Substitutions in a minibinder against a Catellatospora coxensis carrier domain

The target was a carrier domain-containing protein from Catellatospora coxensis, possibly a single domain of it. Its largely helical site combined acidic side chains with a hydrophobic surface and adjoining loops.

Target sequence: MTEHPMTEDSVFRVVRTQICEVMDGLRPDDVTLDDRLADLGADSIDRMDVVAGAQRQLGLELEPRRFAGVSDIRSLVATLHAALSEQSRHPGGQAVPR

The 75-residue binder faced this site with its first helix, third helix and C-terminal loop.

Starting binder: HRSRRERRRRARQIFREILAEALEETGGEEEALKEKLKESSEEAVEEARENGEEVEEMKEKFRFYINNLLILKDL

Computed backbone of the complex, before any changes:
Amino acid sequence: MTEHPMTEDSVFRVVRTQICEVMDGLRPDDVTLDDRLADLGADSIDRMDVVAGAQRQLGLELEPRRFAGVSDIRSLVATLHAALSEQSRHPGGQAVPR
Amino acid sequence: HRSRRERRRRARQIFREILAEALEETGGEEEALKEKLKESSEEAVEEARENGEEVEEMKEKFRFYINNLLILKDL
């Protein structure tokens, strides 16, 4: 079994799947990194469902402020990817004084 | 016999109604809006529970919506 960190492309594919699950009538090819969900027709609740679904698939539970400044799919993917990289670096696992 | 997709759409519709009422009542002031949304969402969850519905997914969705509404406004 091979364990590889998620790439940004893999994170994008998760996000794209969630977008297509939440929003009827969109195909994966309709979604690019430079799109905003609002420009694809998402309302505020659709956008929140996409973010919640993506976090669930990625095993993340981020504080809302991590998404401050997120304004398009690229910045959403970058935020989620950064969080996954932090999670996989074994935070606080080494030689910590008592 | 309601599907998961239909339950998601129902929770979304309920929250849309809650949000519209809360915006009208609070004028969109952030702190008051979040408090009203929390109050109204708890009432909706209680009503669903009284009707015999499983509510844990609905509660989690409403909590997420309330905590992220204003931060994700530009996405």
């Amino acid at each position: 079994m091979t364990e590889h960190p998620m790439t940004e492309d893999s994170v994008f594919r998760v996000v794209r799947t969630q977008i297509c699950e939440v929003m009827d009538g969109l195909r994966p090819d309709d979604v690019t990194l430079d799109d905003r969900l609002a420009d694809l027709g998402a309302d505020s609740i659709d956008r929140m469902d996409v973010v919640a679904g993506a976090q669930r698939q990625l095993g993340l539970e981020l504080e809302p402020r991590r998404f401050a400044g997120v304004s398009d799919i690229r910045s959403l993917v970058a935020t989620l990817h950064a969080a996954l990289s932090e999670q996989s670096r074994h935070p606080g696992g080494q030689a910590v004084p008592r | 016999h309601r599907s998961r997709r239909e339950r998601r759409r129902r929770a979304r519709q309920i929250f849309r109604e809650i949000l519209a009422e809360a915006l009208e009542e609070t004028g969109g002031e952030e702190e008051a809006l979040k408090e009203k949304l929390k109050e109204s969402s708890e009432e909706a969850v209680e009503e669903a529970r009284e009707n015999g519905e499983e509510v844990e997914e609905m509660k989690e969705k409403f909590r997420f919506y309330i905590n992220n509404l204003l931060i994700l406004k530009d996405l």

All structures and outcomes described here were computed predictions, not experimental measurements.

Trial 1. With Arg12Leu, Arg16Tyr and Leu75Asp present, the binder's predicted hold loosened greatly. No reliable pose emerged, and the starting binder remained the working design. Both arginines had paired with target aspartates, while Leu75 had rested against target Leu37 and Leu76. Removing complementary charges and bringing a carboxylate to a hydrophobic patch could both have hurt.

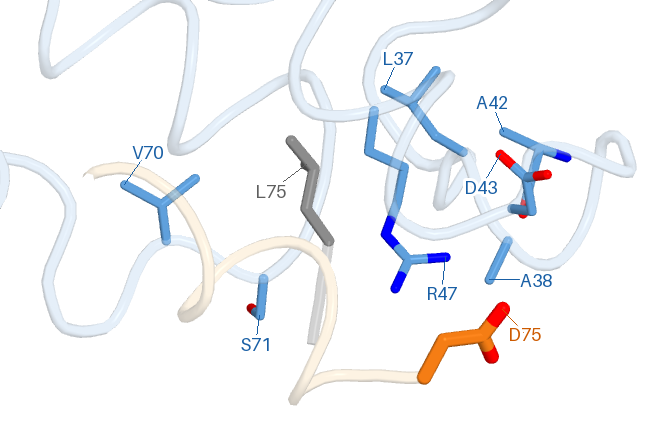
Leu75Asp laid onto the earlier pose near target Leu37, Ala38 and Arg47, with the old side chain gray, the new one orange and target residues blue. Here and below, any dashes link polar atoms that lie close in one sampled model; some don't hold up in repeat predictions, and the text doesn't count them.

Trial 2. With Lys61His, Asn68Ile and Leu72Ile included, the binder was predicted to track the working design closely, and the substitutions were not kept. Position 61 lost its salt bridge to target Asp49, and position 72 its packing against target Met48, Val51 and Phe67. Ile68, however, reached target Phe67, and binder Phe15 reached target Met48, so redistributed packing may have compensated.

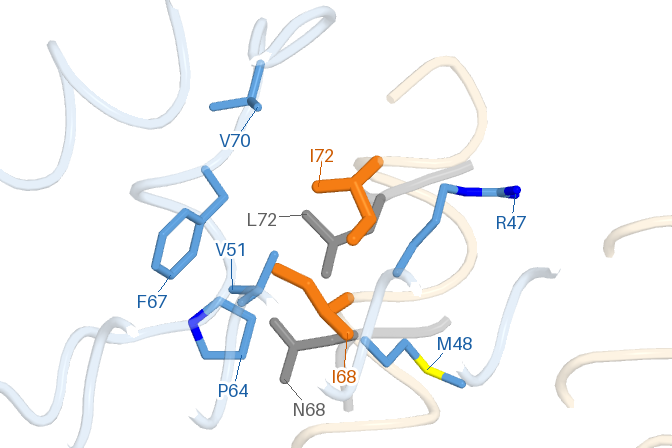
Leu72Ile and Asn68Ile beside target Arg47, Met48, Pro64 and Phe67.

Trial 3. Predicted binding by the Arg16Glu, Asn68Asp and Ile71Leu variant trailed the working design's by far. Its placement was uncertain, but Arg16 had paired with target Asp43 and Asp46, which would probably repel glutamate. Asn68 had lain against target Met48 and Pro64, where burying a charge could also be costly.

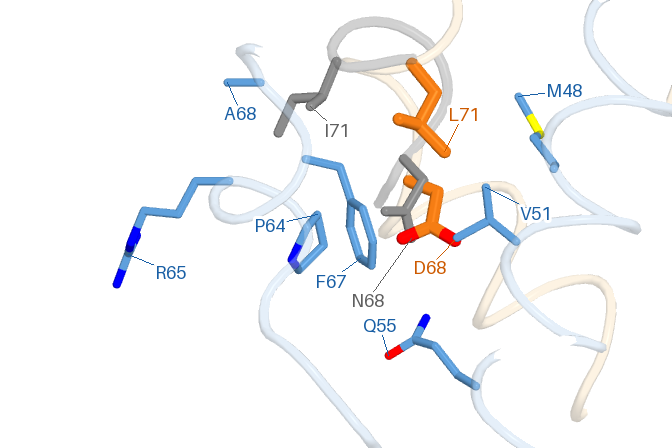
Ile71Leu and Asn68Asp near target Met48, Pro64 and Phe67.

Trial 4. The effect of Arg16Asp and Phe64Ala was to lower predicted affinity. The model found no dependable arrangement. Charge reversal at position 16 was again a likely liability, and alanine was presumably too small to cover target Met48, Val51 and Ala52 as the phenyl ring had.

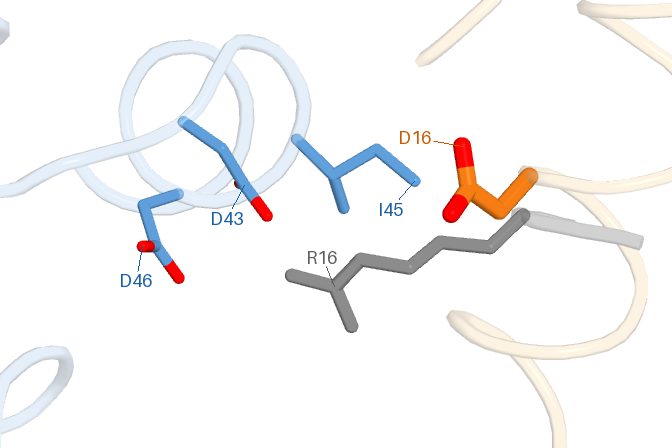
Arg16Asp with target Asp43, Ile45 and Asp46.

Trial 5. Under Arg12Lys, Asn68Val and Leu69Met, computed affinity held about steady, leaving the working design unchanged. Lys12 kept the salt bridge to target Asp46 but not the one to Asp49. Val68 and Met69 both still met target Mets48's side chain, suggesting that this flexible surface accepted several uncharged shapes.

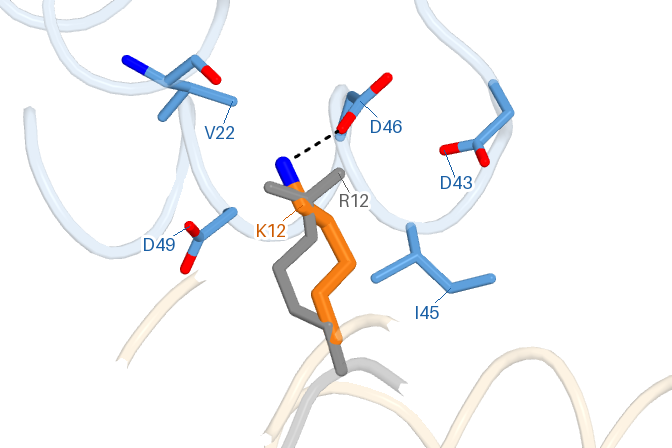
Arg12Lys beside target Ile45, Asp46 and Asp49.

Trial 6. With Arg5Phe, Arg12Gln and Leu75Val present, the modelled hold stayed much the same, and none was carried forward. Gln12 hydrogen-bonded to target Asp49, so a neutral donor seemed adequate there. Val75 touched target Val70 in place of leucine's broader contacts, while Phe5 only grazed target Asp24. The contacts did not explain why the losses cost so little.

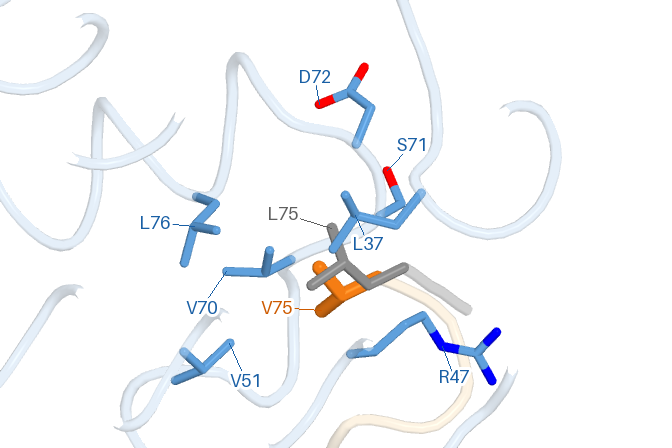
Leu75Val among target Leu37, Arg47, Val70 and Leu76.

Trial 7. With Lys61Gln, Tyr65Met and Asp74Asn included, the binder was expected to underperform the working design. It could not be placed with confidence. Tyr65 had spanned target Ile45, Met48 and Asp49, and losing its ring was a plausible cause, since the Lys61 salt bridge had seemed dispensable in trial 2.

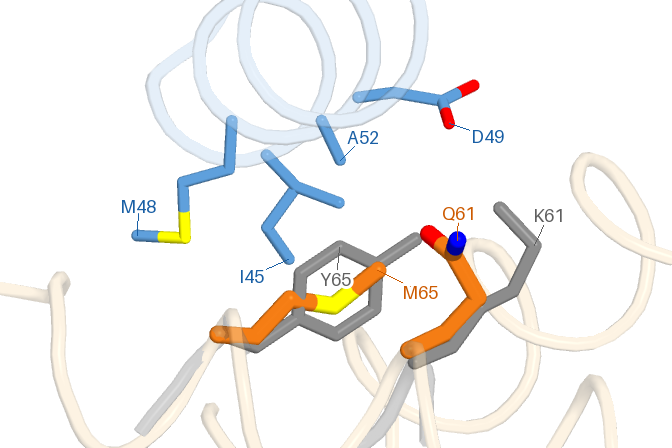
Tyr65Met and Lys61Gln near target Ile45, Met48 and Asp49.

Trial 8. Predicted binding by the Ile71Pro and Asp74Asn variant far surpassed that of the working design, which it replaced. Pro71 kept contact with target Pro64 but not Phe67. Asn74 still met target Ser71 and added a backbone hydrogen bond to target Arg36, while binder Leu72 lost one to target Arg47. Proline may have steadied the loop by restricting its backbone, and asparagine removed a negative charge near an acidic site. Neither substitution was tested alone.

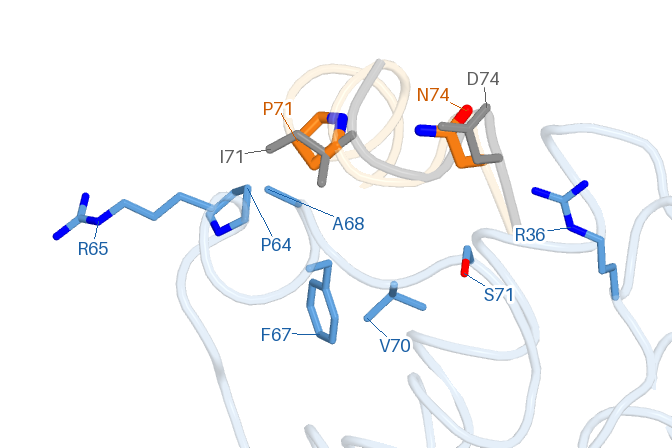
Ile71Pro and Asp74Asn with target Arg36, Pro64, Phe67 and Ser71.

Trial 9. Together, Arg4Pro, Lys61Met and Tyr65Phe raised predicted affinity, and all joined the working design. Phe65 preserved the ring's packing against target Ile45, Met48 and Asp49. Target Asp49 lost its bonds to the tyrosine hydroxyl and binder Lys61 but gained a salt bridge from binder Arg8. Pro4 made no lasting contact, although neighbouring Arg5 now engaged target Glu21 and Asp24. The gain may have reflected this closer involvement of the first helix.

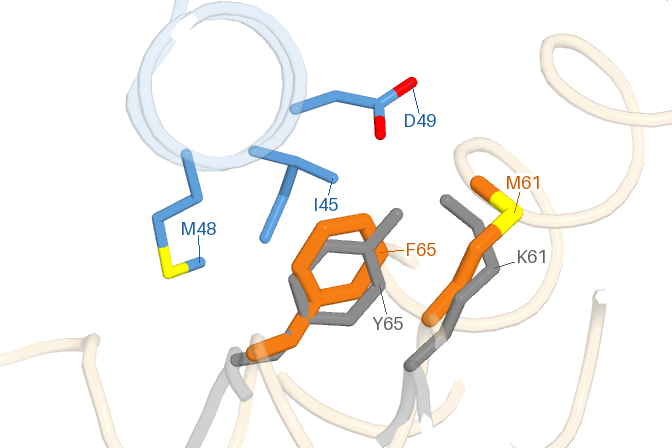
Tyr65Phe and Lys61Met beside target Ile45, Met48 and Asp49.

Trial 10. Under Phe65Ile, Asn67Leu and Leu69Val, computed affinity went down sharply. Ile65 no longer reached target Asp49, and the newly acquired polar contacts of binder Arg5 and Arg8 disappeared. Position 67 remained peripheral. Added contacts, including Val69 against target Ser44 and restored backbone hydrogen bonds from the binder's loop, evidently did not compensate. Smaller, beta-branched side chains may have seated the third helix differently.

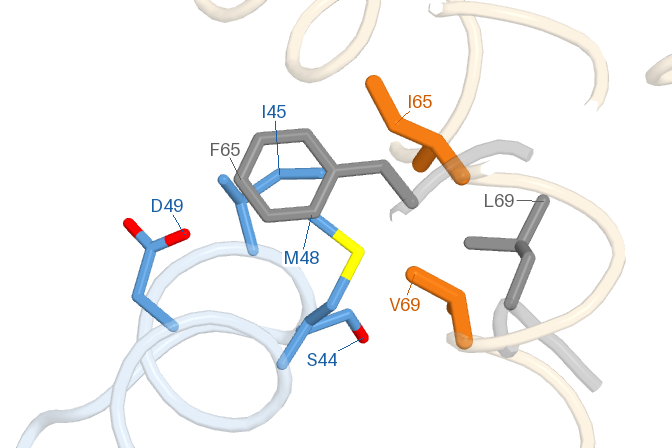
Phe65Ile and Leu69Val with target Ser44, Ile45, Met48 and Asp49.

Trial 11. With Arg12Trp and Phe65Tyr present, the predicted hold loosened greatly. No trustworthy complex was obtained. Arg12 had bridged target Asp46 and Asp49 and hydrogen-bonded to the backbone of target Val22, a network that a bulky indole could hardly reproduce. Earlier designs had accommodated Tyr65, making tryptophan the likelier cause.

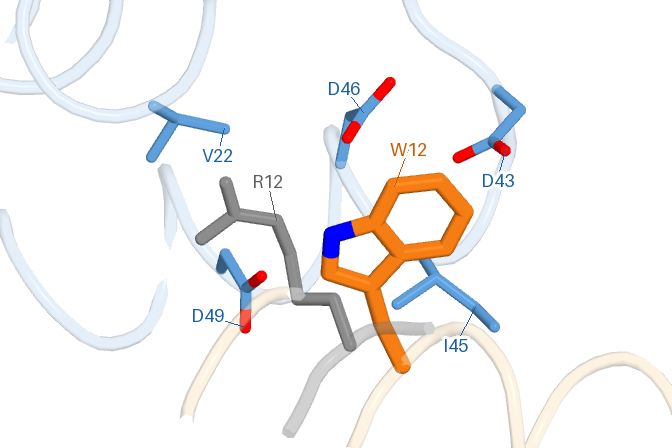
Arg12Trp near target Val22, Asp46 and Asp49.

Trial 12. With Arg16Met, Leu72Glu and Leu75Ser included, the binder was predicted to fall far short of the working design. Its pose was unresolved. Methionine could not replace the Arg16 salt bridges, glutamate probably suited target Met48, Val51 and Phe67 poorly, and serine offered little to pack against target Leu37 and Leu76.

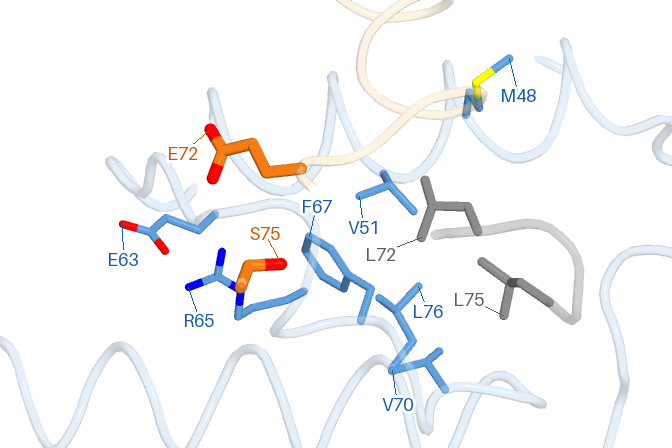
Leu75Ser and Leu72Glu laid onto the earlier pose near target Met48, Val51, Phe67 and Leu76.

Trial 13. Modelled binding by the Pro4Arg, Phe65Arg and Asn74Asp variant trailed the working design's by a wide margin. Arg65 retained packing against target Ile45 and Met48 and paired with target Asp49, but binder Arg8 lost that same partner. Arg4 sat near the like charge of target Arg56, and Asp74 restored the charge removed in trial 8. A new salt bridge apparently could not offset these changes and the missing ring.

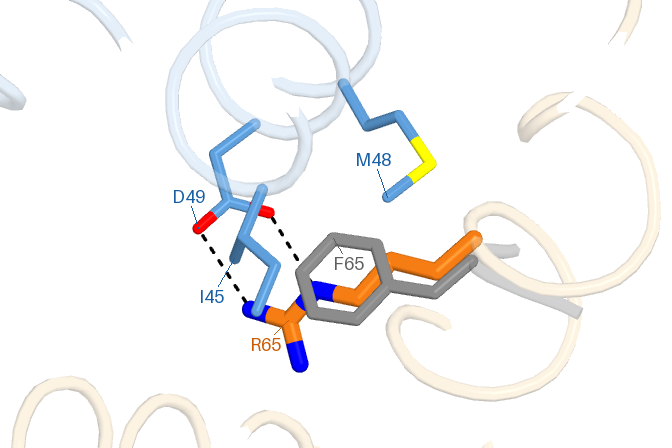
Phe65Arg beside target Ile45, Met48 and Asp49.

Trial 14. The effect of Arg9Leu, Arg16Tyr and Asn68Glu was a large drop in predicted affinity. The binder found no convincing position. Arg9 had paired with target Asp24, and Arg16 with target Asp43 and Asp46. Losing both charges probably weakened the first helix's attachment, while Glu68 put an acid where target Pro64 had been contacted.

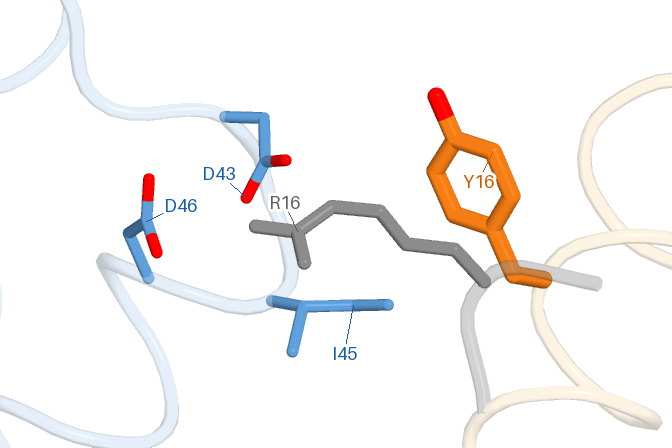
Arg16Tyr with target Asp43, Ile45 and Asp46.

Trial 15. Under Arg8Leu and Arg16Lys, expected affinity fell steeply. The resulting pose was unreliable. Leu8 removed a possible repulsion from target Arg56, but also the salt bridge to target Asp49. Lys16 preserved the charge without arginine's broad, flat array of hydrogen-bond donors, which may have been needed to span target Asp43 and Asp46. Either substitution could have been responsible.

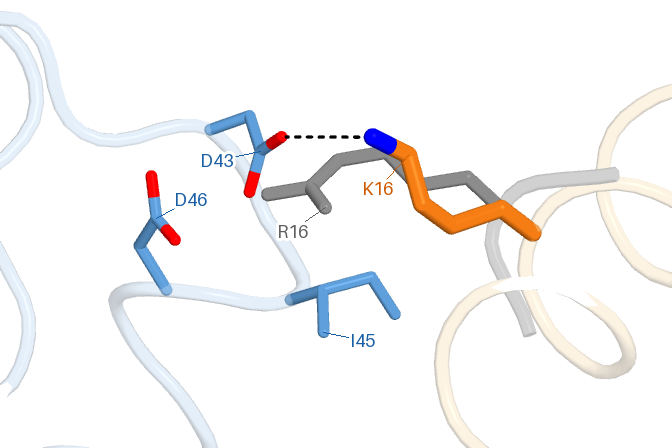
Arg16Lys near target Asp43, Ile45 and Asp46.

Trial 16. With Arg12Asp, Leu19Pro and Asn74Leu present, the computed hold loosened greatly. No clear binding arrangement emerged. Asp12 would have faced the like charges of target Asp46 and Asp49. Leu19 had only brushed target Ile45, but proline there could have disrupted the first helix. Asn74 had been making only light contacts by this stage.

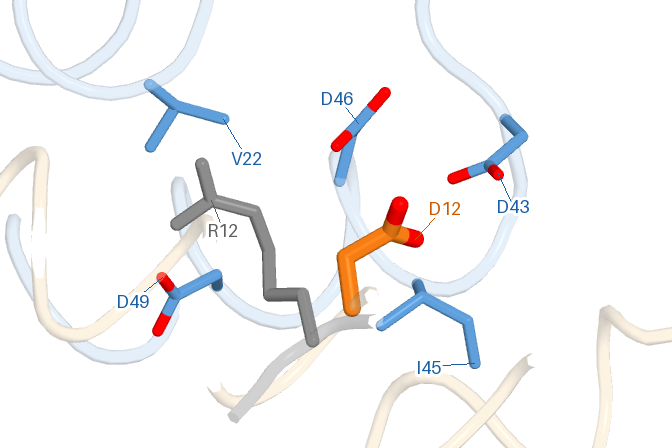
Arg12Asp laid onto the earlier pose beside target Val22, Asp46 and Asp49.

Trial 17. With Arg5Lys, Lys38Arg and Leu70Phe included, the binder was predicted to outbind the working design, and all three were kept. Lys5 merely skimmed target Glu21, giving up arginine's hydrogen bond there and its salt bridge to target Asp24. Neither Arg38 nor Phe70 touched the target consistently, and binder Leu75 lost contact with target Val70. The contacts did not explain the improvement.

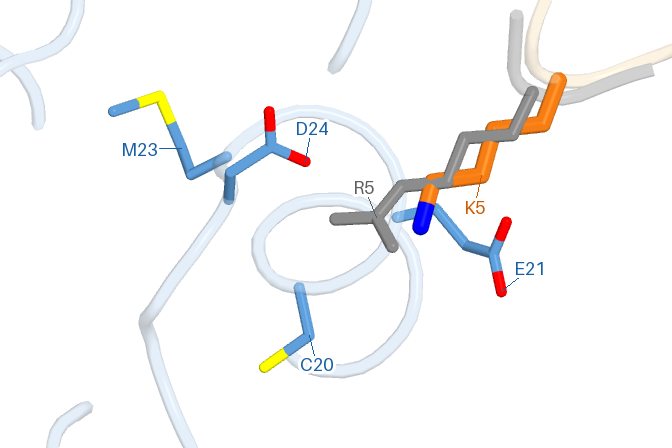
Arg5Lys near target Glu21 and Asp24.

The trial 17 design was the best overall, with a confidently modelled interface and far better predicted binding than the start. It carried Arg4Pro, Arg5Lys, Lys38Arg, Lys61Met, Tyr65Phe, Leu70Phe, Ile71Pro and Asp74Asn.

Final binder: HRSPKERRRRARQIFREILAEALEETGGEEEALKEKLRESSEEAVEEARENGEEVEEMKEMFRFFINNLFPLKNL

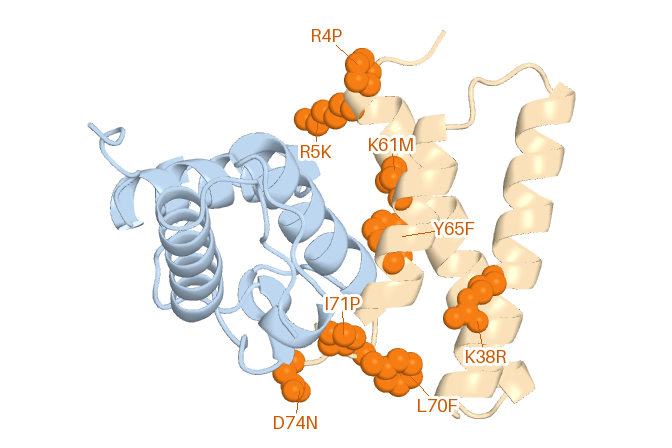
The final complex, with the target pale blue, the binder pale orange and side chains differing from the start as orange spheres.

The predictions favored a positively charged first helix against the target's acids: binder Arg8 with target Asp49, Arg9 with Asp24, Arg12 with Asp46 and Asp49, and Arg16 with Asp43 and Asp46. Every variant that replaced Arg16 fared worse, even with lysine. Position 12 accepted lysine or glutamine, whereas leucine, tryptophan and aspartate there accompanied large losses.

They also favored hydrophobic cover for target Ile45, Met48 and Val51, supplied by binder Phe15, Phe64, Phe65, Leu69 and Leu72, with aromatic rings retained at 64 and 65. The preferred binder loop combined Pro71 and Asn74 with Leu75 against target Leu37 and Leu76, although isoleucine at 72 and valine at 75 were tolerated. The predictions argued against acids at binder positions 12, 16, 68, 72 and 75, and probably 74. Because substitutions always came in groups, each single-position preference remained an inference.